Target, diadenosine tetraphosphate hydrolase from Actinomycetes: MCQLEEVDDEATVFRDDLWSCELPTGYEVPGWFFLRARRHALGWQELSQGELDSLGQHLKDLTGAVAEATGALAIYSMNFGESYAHFHVLVAARGADVPADRRGGNIVNLRGERLDRAEALKLVPQVRSAYRRALEGR

Starting design, a 92-residue minibinder: SDYLEALRFYRKQLKEVAGNPEEQENLAFSIMYEYVDVRWDRREGIEDGSLSEEELDEMAYVMREAIEILEEIRPDLEESPAFEEAYERVRQ

Here is the predicted structure of the unmutated complex.
């Protein structure tokens, strides 16, 4: 059972003792969120059993919450991890307005084209609400 | 400590991204994330005074070192409005 911390930060979707999900600094594209380990794990191979036991459920519920909030046709999840000392997954909404040459792995190029913190922040309350409903239905 | 290990990682990355503004920007945002995380993880202990002298010293050290690295790469990122906005917000 996930125990969520009280959060009053405008960019945070949720935090528990192992994970944090927020609108990522420097990657504030509307519909993009980081799900990151709070512990300093550099990749999949360093995750603890507790992190492994909870990751899939968080991804399932976050992906669903992002899809509900954005209406996106697909939700991508990507893990690269080279410059940040925490394991993290970028969960990115792929709306119909994403051109064909920006789909798949190329979607990361939208960072330079669609960075907009104010618009991204407008989605956080909706994702937060949808995520909490998913948690309650578990 | 995990924070000290993260600083060691960032210092190594700093050498590897020299001369590459895009990678320096990514590193800068990673360090800012770490700085925010330290403050957030320690927030309750700061508020209720439960942090040990060693934990406070470590936090202060990590925060100072993070800022030092960010200031070192900042001149290469002066044309990044996203960096400047986030950095101003982080360092308060």
């Amino acid at each position: 059972m996930c125990q969520l911390e009280e959060v009053d930060d405008e960019a945070t979707v949720f935090r528990d003792d192992l994970w944090s999900c927020e609108l990522p600094t420097g990657y504030e594209v509307p519909g993009w969120f980081f799900l990151r380990a709070r512990r300093h794990a550099l990749g999949w191979q360093e995750l603890s059993q507790g992190e492994l036991d909870s990751l899939g459920q968080h991804l399932k519920d976050l992906t669903g919450a992002v899809a509900e909030a954005t209406g996106a046709l697909a939700i991508y999840s990507m893990n690269f991890g080279e410059s940040y000392a925490h394991f993290h997954v970028l969960v990115a909404a792929r709306g119909a307005d994403v051109p064909a040459d920006r789909r798949g792995g190329n979607i990361v190029n939208l960072r330079g084209e669609r960075l907009d913190r104010a618009e991204a922040l407008k989605l956080v309350p909706q994702v937060r609400s949808a995520y909490r409903r998913a948690l309650e239905g578990r | 400590s995990d924070y000290l290990e993260a600083l060691r990682f960032y210092r190594k990355q700093l050498k590897e991204v020299a001369g590459n503004p895009e990678e320096q920007e990514n590193l800068a945002f990673s360090i800012m994330y770490e700085y925010v995380d330290v403050r957030w993880d320690r927030r309750e202990g700061i508020e209720d005074g439960s942090l040990s002298e060693e934990e406070l010293d470590e936090m202060a050290y990590v925060m100072r070192e993070a800022i030092e690295i960010l200031e070192e790469i900042r001149p290469d990122l002066e044309e990044s409005p996203a960096f400047e906005e986030a950095y101003e917000r982080v360092r308060q």

The site consisted largely of target loops, including T25–E28, R38–L42 and E82–H86, together with strand residues such as R15, E22 and R36 and the helical residues R111 and R117. Binder helix 1 lay against target H40, L42 and A85. Helix 2 ran across the site from target R111, past T25 and Y84, to R15, and helix 4 approached target E28. All structures and outcomes were computed rather than measured, so every statement about binding rests on a prediction. Each variant was made from the incumbent, the best design at that point.

D2W+F9Y+D48E altered two helix 1 residues, D2 against target H40 and F9 against target L42 and A85, along with D48, which had no stable contact. Predicted affinity was higher, and the variant became the incumbent. W2 lay on target R39 and H40, while Y9 kept its predecessor's packing and hydrogen-bonded to the target E82 backbone. The broad indole and added hydroxyl plausibly helped, although neither was tested alone and several polar contacts of helix 2 also changed.

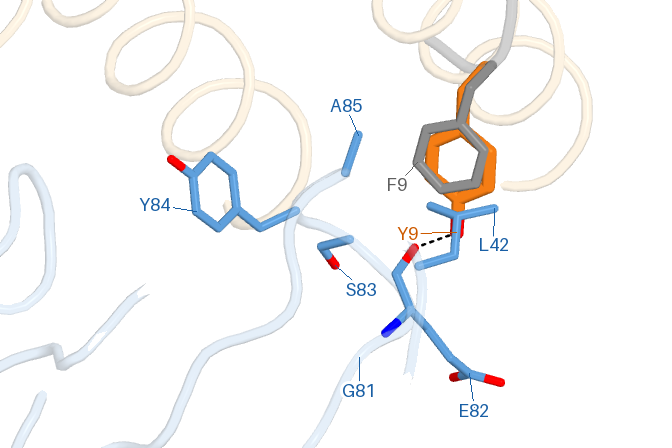
F9Y near target L42, E82 and A85, with the old side chain gray, the new one orange and target residues blue. Throughout, dashed lines are the polar contacts of just the one model drawn; the discussion ignores those that don't recur across predictions.

In N26Q+S30A+Y33D+I73L, the largest residue replaced was Y33 of helix 2, which hydrogen-bonded to target E22 and lay among P24, F34, R36 and Y84. Binder S30 contacted target S83 and Y84, N26 grazed target Y27 and S83, and I73 made no lasting contact. The predicted effect was positive, and all four edits were carried forward. D33 hydrogen-bonded to the side chain and backbone of target T25, and A30 kept the serine's packing without its hydrogen bond. A short acceptor may suit T25, but its share of the gain was not isolated.

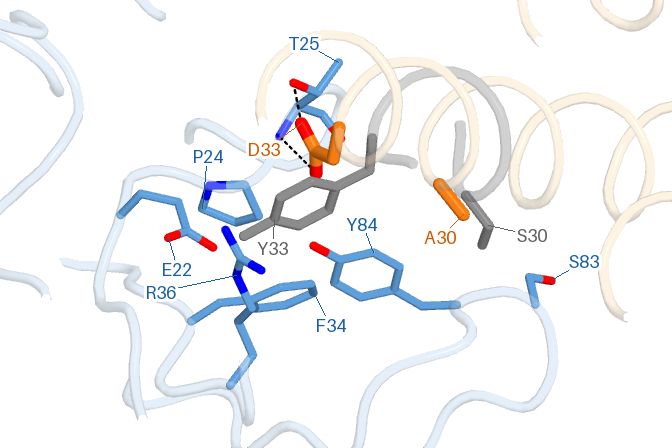
Y33D and S30A with target E22, T25, R36, S83 and Y84.

Y9R+Y10L+Q26N replaced the tyrosines bonded to the target backbone at E82 and A85, plus the lightly engaged Q26. Predicted affinity was lower, so the incumbent stayed. R9 formed a salt bridge with target E46 and bonded to the H40 backbone, L10 rested on target H40, and N26 bonded to target Y27. These contacts apparently did not repay the loss of two rings tied to the target's E82–H86 loop.

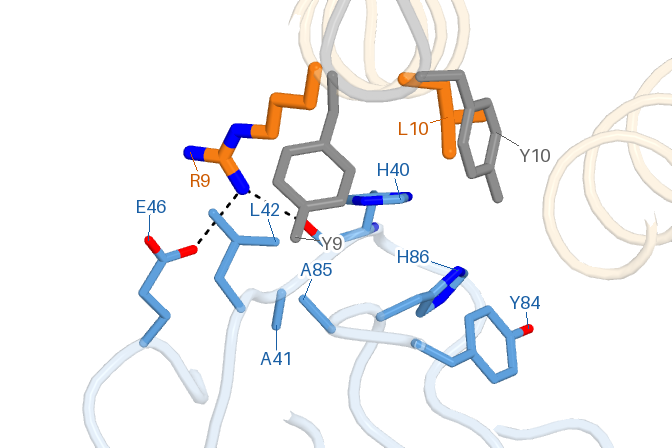
Y9R and Y10L with target H40, L42, E46 and A85.

E5N+Y10Q+Q26F+F29S spanned helices 1 and 2. Binder E5 had rested on target H40, Y10 on target Y84 and A85, and F29 on target T25 and G26, while Q26 skimmed target Y27 and S83. The predicted effect was strongly negative. The variant could not be placed reliably on the target, leaving its contacts unknown. Exchanging two packed rings for polar side chains was one plausible cause.

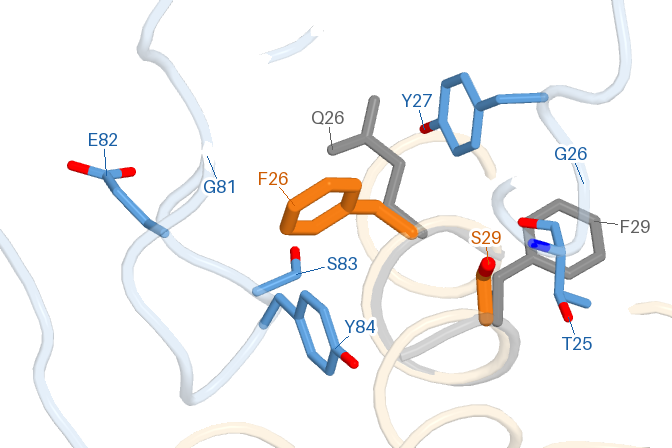
F29S and Q26F laid onto the earlier design's pose, near target T25, G26, Y27 and S83.

E88G removed a helix 4 side chain that had no steady partner on the target. Predicted affinity was essentially unchanged, and the edit was not kept. G88 likewise made no contact, and binder D33 lost its packing against target T25 at no evident cost.

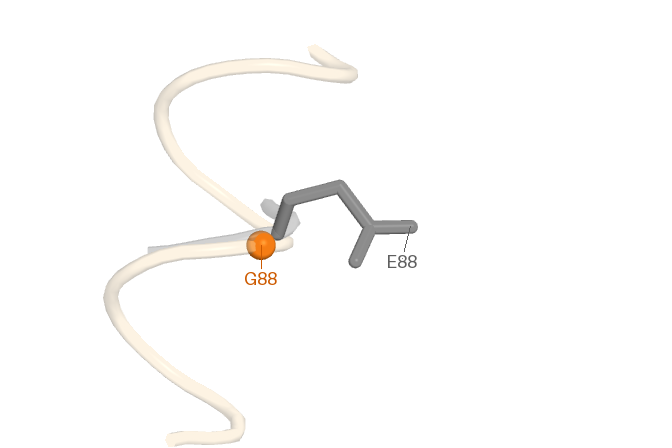
E88G, with no target residue close enough to be drawn.

Before A6Y+E34I+D41S, binder A6 had brushed target H40 and A85, E34 had hydrogen-bonded to target H86, and D41 had formed salt bridges with target R15 and R38. The variant had far lower predicted affinity and no dependable binding geometry. Loss of the two acidic groups, crowding by the new tyrosine, or both could have been responsible.

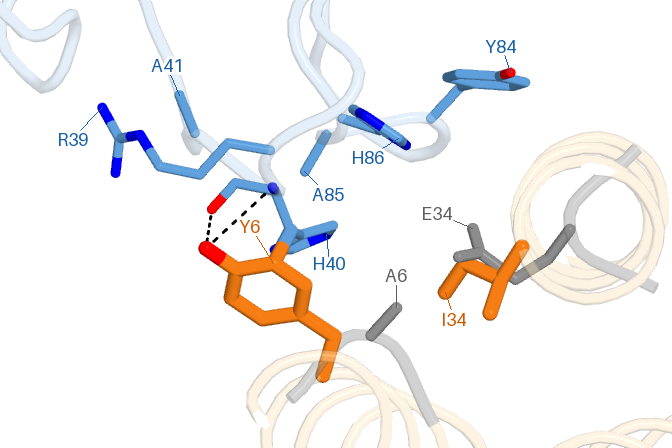
A6Y and E34I with target H40, A85 and H86.

R89Q changed the helix 4 arginine that paired with target E28 and lay against target R117 despite their like charges. This single edit had a large negative predicted effect. Q89 made no salt bridge and scarcely reached R117. Binder D33 also lost its packing on target T25, but that had been tolerated with E88G, pointing to the arginine's own contacts as the important loss.

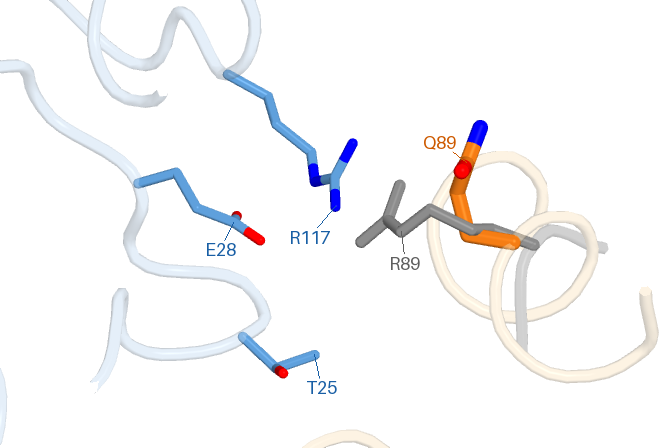
R89Q with target T25, E28 and R117.

R89W put an aromatic side chain in place of the same partner of target E28 and R117. Predicted affinity was much lower. W89 packed against R117 without charge repulsion but could not form the salt bridge. Taken together, the two edits suggested that pairing with E28 mattered more than bulk at this position.

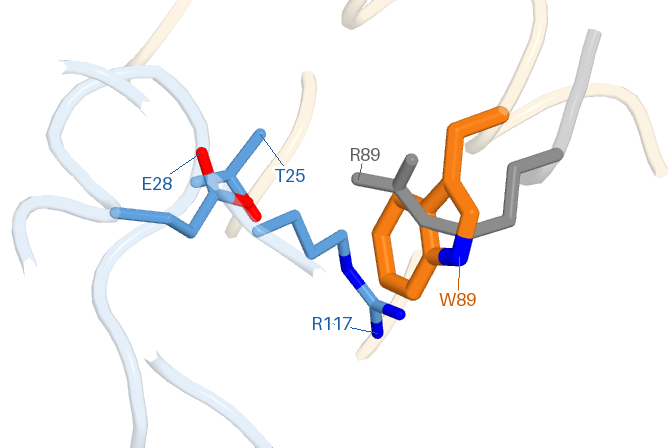
R89W beside target T25, E28 and R117.

A30V+E34Y+W40T+A86T involved A30, which sat against target S83 and Y84, and E34, which bonded to target H86. Binder W40 had covered target V7, D9, T12 and R15, and A86 had just reached target T25. The predicted effect was strongly negative, and no reliable complex emerged. Threonine offers much less packing surface than tryptophan, and the larger residues at 30 and 34 may have crowded the target loop, but these causes could not be separated.

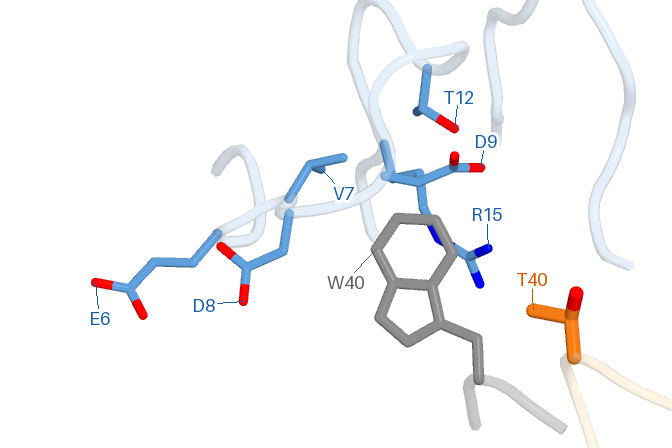
W40T with target V7, D9, T12 and R15.

E25L+D33E+D37N edited three helix 2 carboxylates: E25 had paired with target R111, D33 had bonded to target T25, and D37 had paired with target R15 and R36. Predicted affinity was far lower, with the binder's placement uncertain. Removing two charges that faced arginines was a likely contributor, and the longer E33 may have fitted T25 less well.

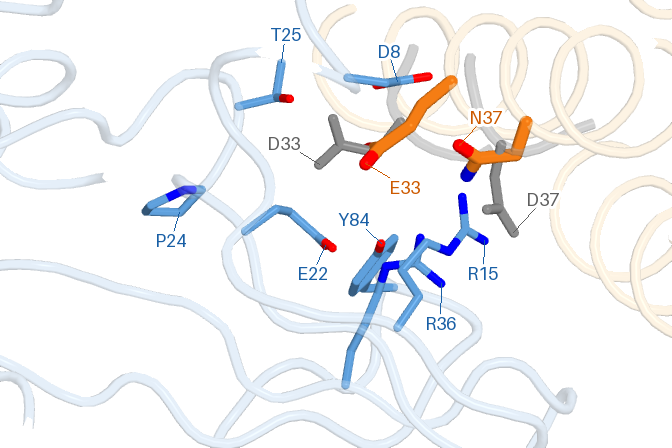
D33E and D37N with target R15, T25, R36 and Y84.

In E5R+A6F+F29L, the outgoing E5 had lain on target H40, A6 had grazed target H40 and A85, and F29 had covered target T25 and G26. A large negative predicted effect followed. F6 packed on target H40, which R5 hardly reached, and L29 contacted target T25 through Y27, while binder W2, Y9 and D33 each lost a packing contact. The contacts did not clearly explain so large a drop, although leucine may be a poor substitute for a flat ring over the loop backbone.

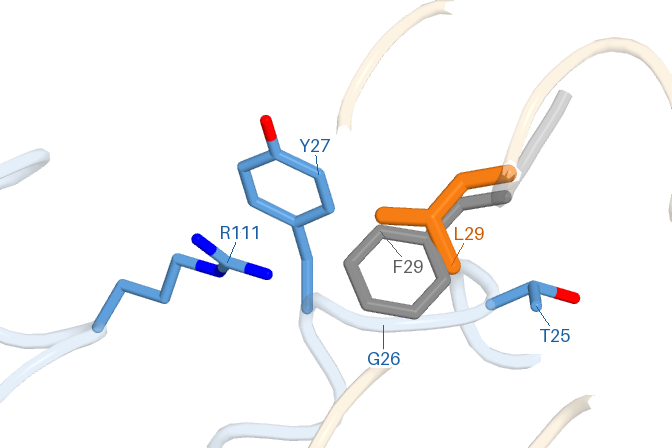
F29L with target T25, G26, Y27 and R111.

V36K lengthened and charged a helix 2 side chain that had made no stable target contact. Predicted affinity was higher, making this variant the incumbent. K36 hydrogen-bonded to target T25, suggesting that a long, flexible donor could use a partner that valine could not. Contacts elsewhere also shifted: binder A6 and Y10 settled against target H40, and Y9 lost its bond to the target E82 backbone. The gain belonged to this edit, though not necessarily to its new bond alone.

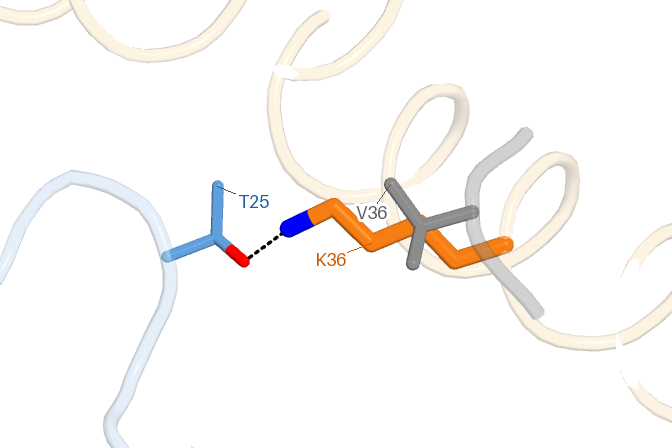
V36K beside target T25.

F29T+A30L+E34L+R89H replaced F29, now lying on target T25 through Y27 and Y84, and A30, also on target Y84. Binder E34 had lightly touched target H40 and H86, and R89 had paired with target E28. The predicted effect was strongly negative, and the model gave no trustworthy arrangement. Judging by the earlier single edits, losing R89 might have sufficed, so little could be inferred about the other three.

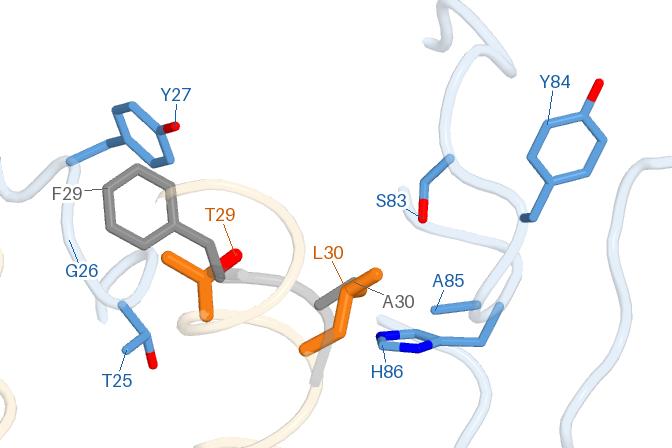
F29T and A30L with target T25, G26, Y27 and Y84.

With A6P+D33H+E44M, the edits fell on A6, packed against target H40; D33, bonded to target T25 and Y84; and E44, near the like-charged target E5. Predicted affinity was much lower. The binder shifted, H33 only skimmed target E22 and R36, and the salt bridges from binder E25 to target R111 and from binder D41 to target R15 disappeared. P6 still touched target H40, and M44 had no steady contact. The lost hydrogen bonds or distortion of helix 1 by proline could have caused the shift.

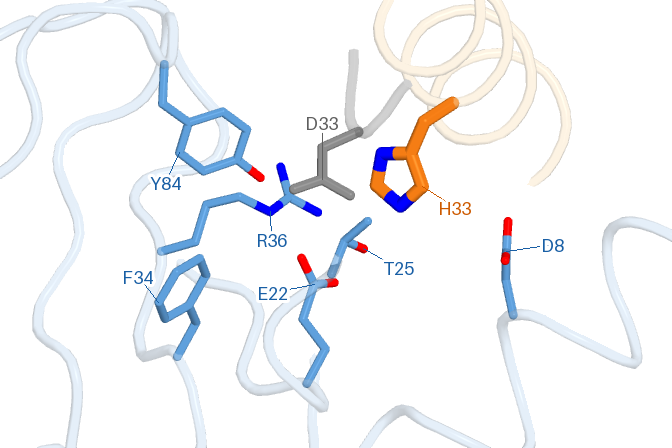
D33H with target E22, T25, R36 and Y84.

D33N+D37N+R43E+A86Q neutralized D33, the partner of target T25 and Y84, and D37, the partner of target R36. It also reversed the charge of R43, which had paired with target D8, and enlarged A86 at the edge of target T25. The variant showed far lower predicted affinity and could not be positioned with confidence. Because asparagine nearly preserves the shape of aspartate, disrupted charge pairing was a reasonable, though unisolated, explanation.

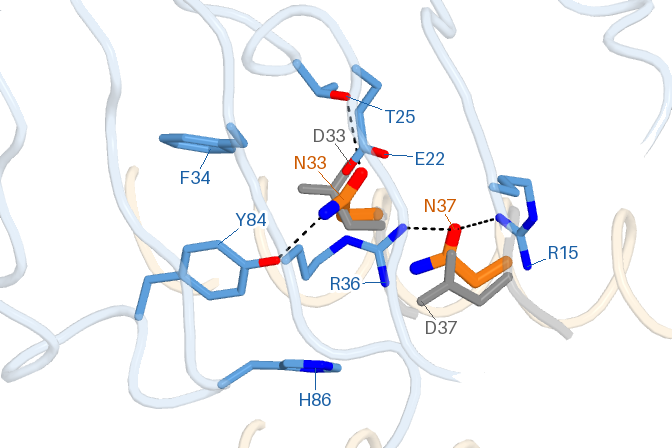
D33N and D37N with target R15, T25, R36 and Y84.

E23A+Q26N+A28G shortened three helix 2 residues. E23 had brushed target S83, Q26 had bonded to target Y27 and leaned on S83, and A28 had no regular contact. The predicted effect was about neutral, and the incumbent was retained. N26 hydrogen-bonded to both target Y27 and S83, and binder Y10 gained a bond to target H86. These additions may have been worth little, or may have been offset by glycine's low helix propensity.

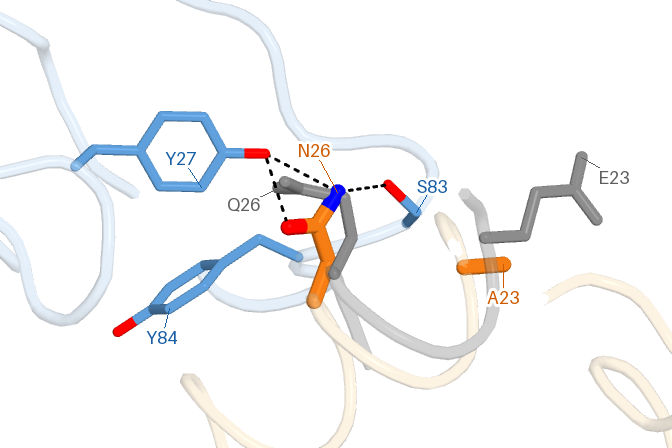
Q26N and E23A with target Y27, S83 and Y84.

E44K reversed a helix 2 charge that had sat close to target E5. Predicted affinity stayed about the same, and the edit was not adopted. K44 made only glancing contact with target E6, while binder D41 now lay near target E5. One unfavorable pairing may simply have replaced another.

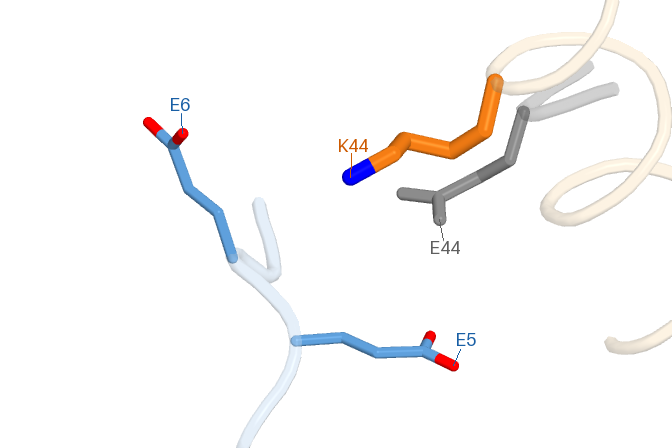
E44K with target E5 and E6.

F29I+D41E+R43H exchanged the ring lying on target T25 through Y27 and Y84, the aspartate paired with target R15 and R38, and the arginine paired with target D8. The predicted effect was strongly negative. E41 preserved both salt bridges, whereas I29 touched only target T25 and H43 had no stable partner. Reduced packing at 29 and the lost pairing at 43 were therefore the likelier causes, although helix 1 contacts also rearranged.

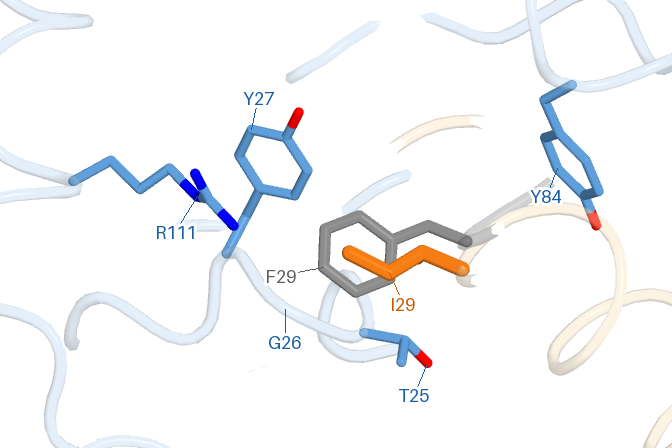
F29I with target T25, G26, Y27 and Y84.

The best design overall carried D2W+F9Y+N26Q+S30A+Y33D+V36K+D48E+I73L. Its predicted affinity was far higher than that of the starting design, and its interface was modelled with confidence.

Final design: SWYLEALRYYRKQLKEVAGNPEEQEQLAFAIMDEYKDVRWDRREGIEEGSLSEEELDEMAYVMREAIEILEELRPDLEESPAFEEAYERVRQ

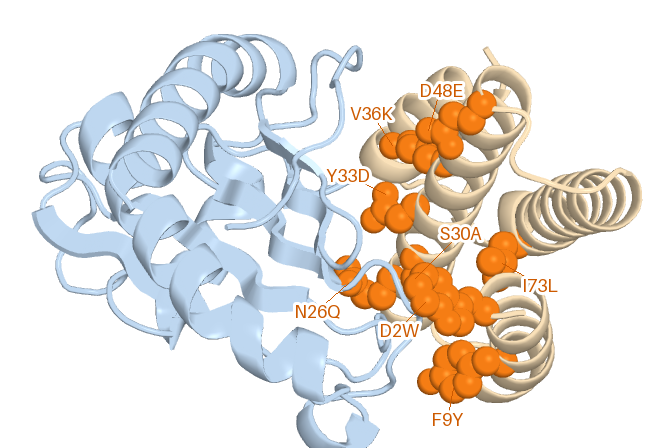
The final complex, with the target pale blue, the binder pale orange and side chains that differ from the start shown as orange spheres.

For this target, the predictions favored a binder whose helix 2 matched the charges across the site. Acidic residues at binder positions 25, 37 and 41 met target R111, R36 and R15 with R38, respectively, and binder R43 met target D8. Between them, binder D33 and K36 hydrogen-bonded to target T25, the flat F29 covered the target's T25–Y27 loop, the small A30 fitted against target Y84, and W40 lay on target V7 and R15. On helix 1, the favored pattern was aromatic residues at 2, 9 and 10 with a small residue at 6, gathered around target R38–L42 and A85. Single edits gave the clearest support to lysine at 36 and to arginine at 89, opposite target E28; the other preferences rested on combined edits and modelled contacts.

The predictions disfavored replacing binder R89, and also the combinations that removed the F29 or Y10 ring, neutralized D37, or enlarged A6 or A30. Edits at the peripheral positions 44 and 88 alone changed little, and additional hydrogen bonds did not reliably raise predicted affinity.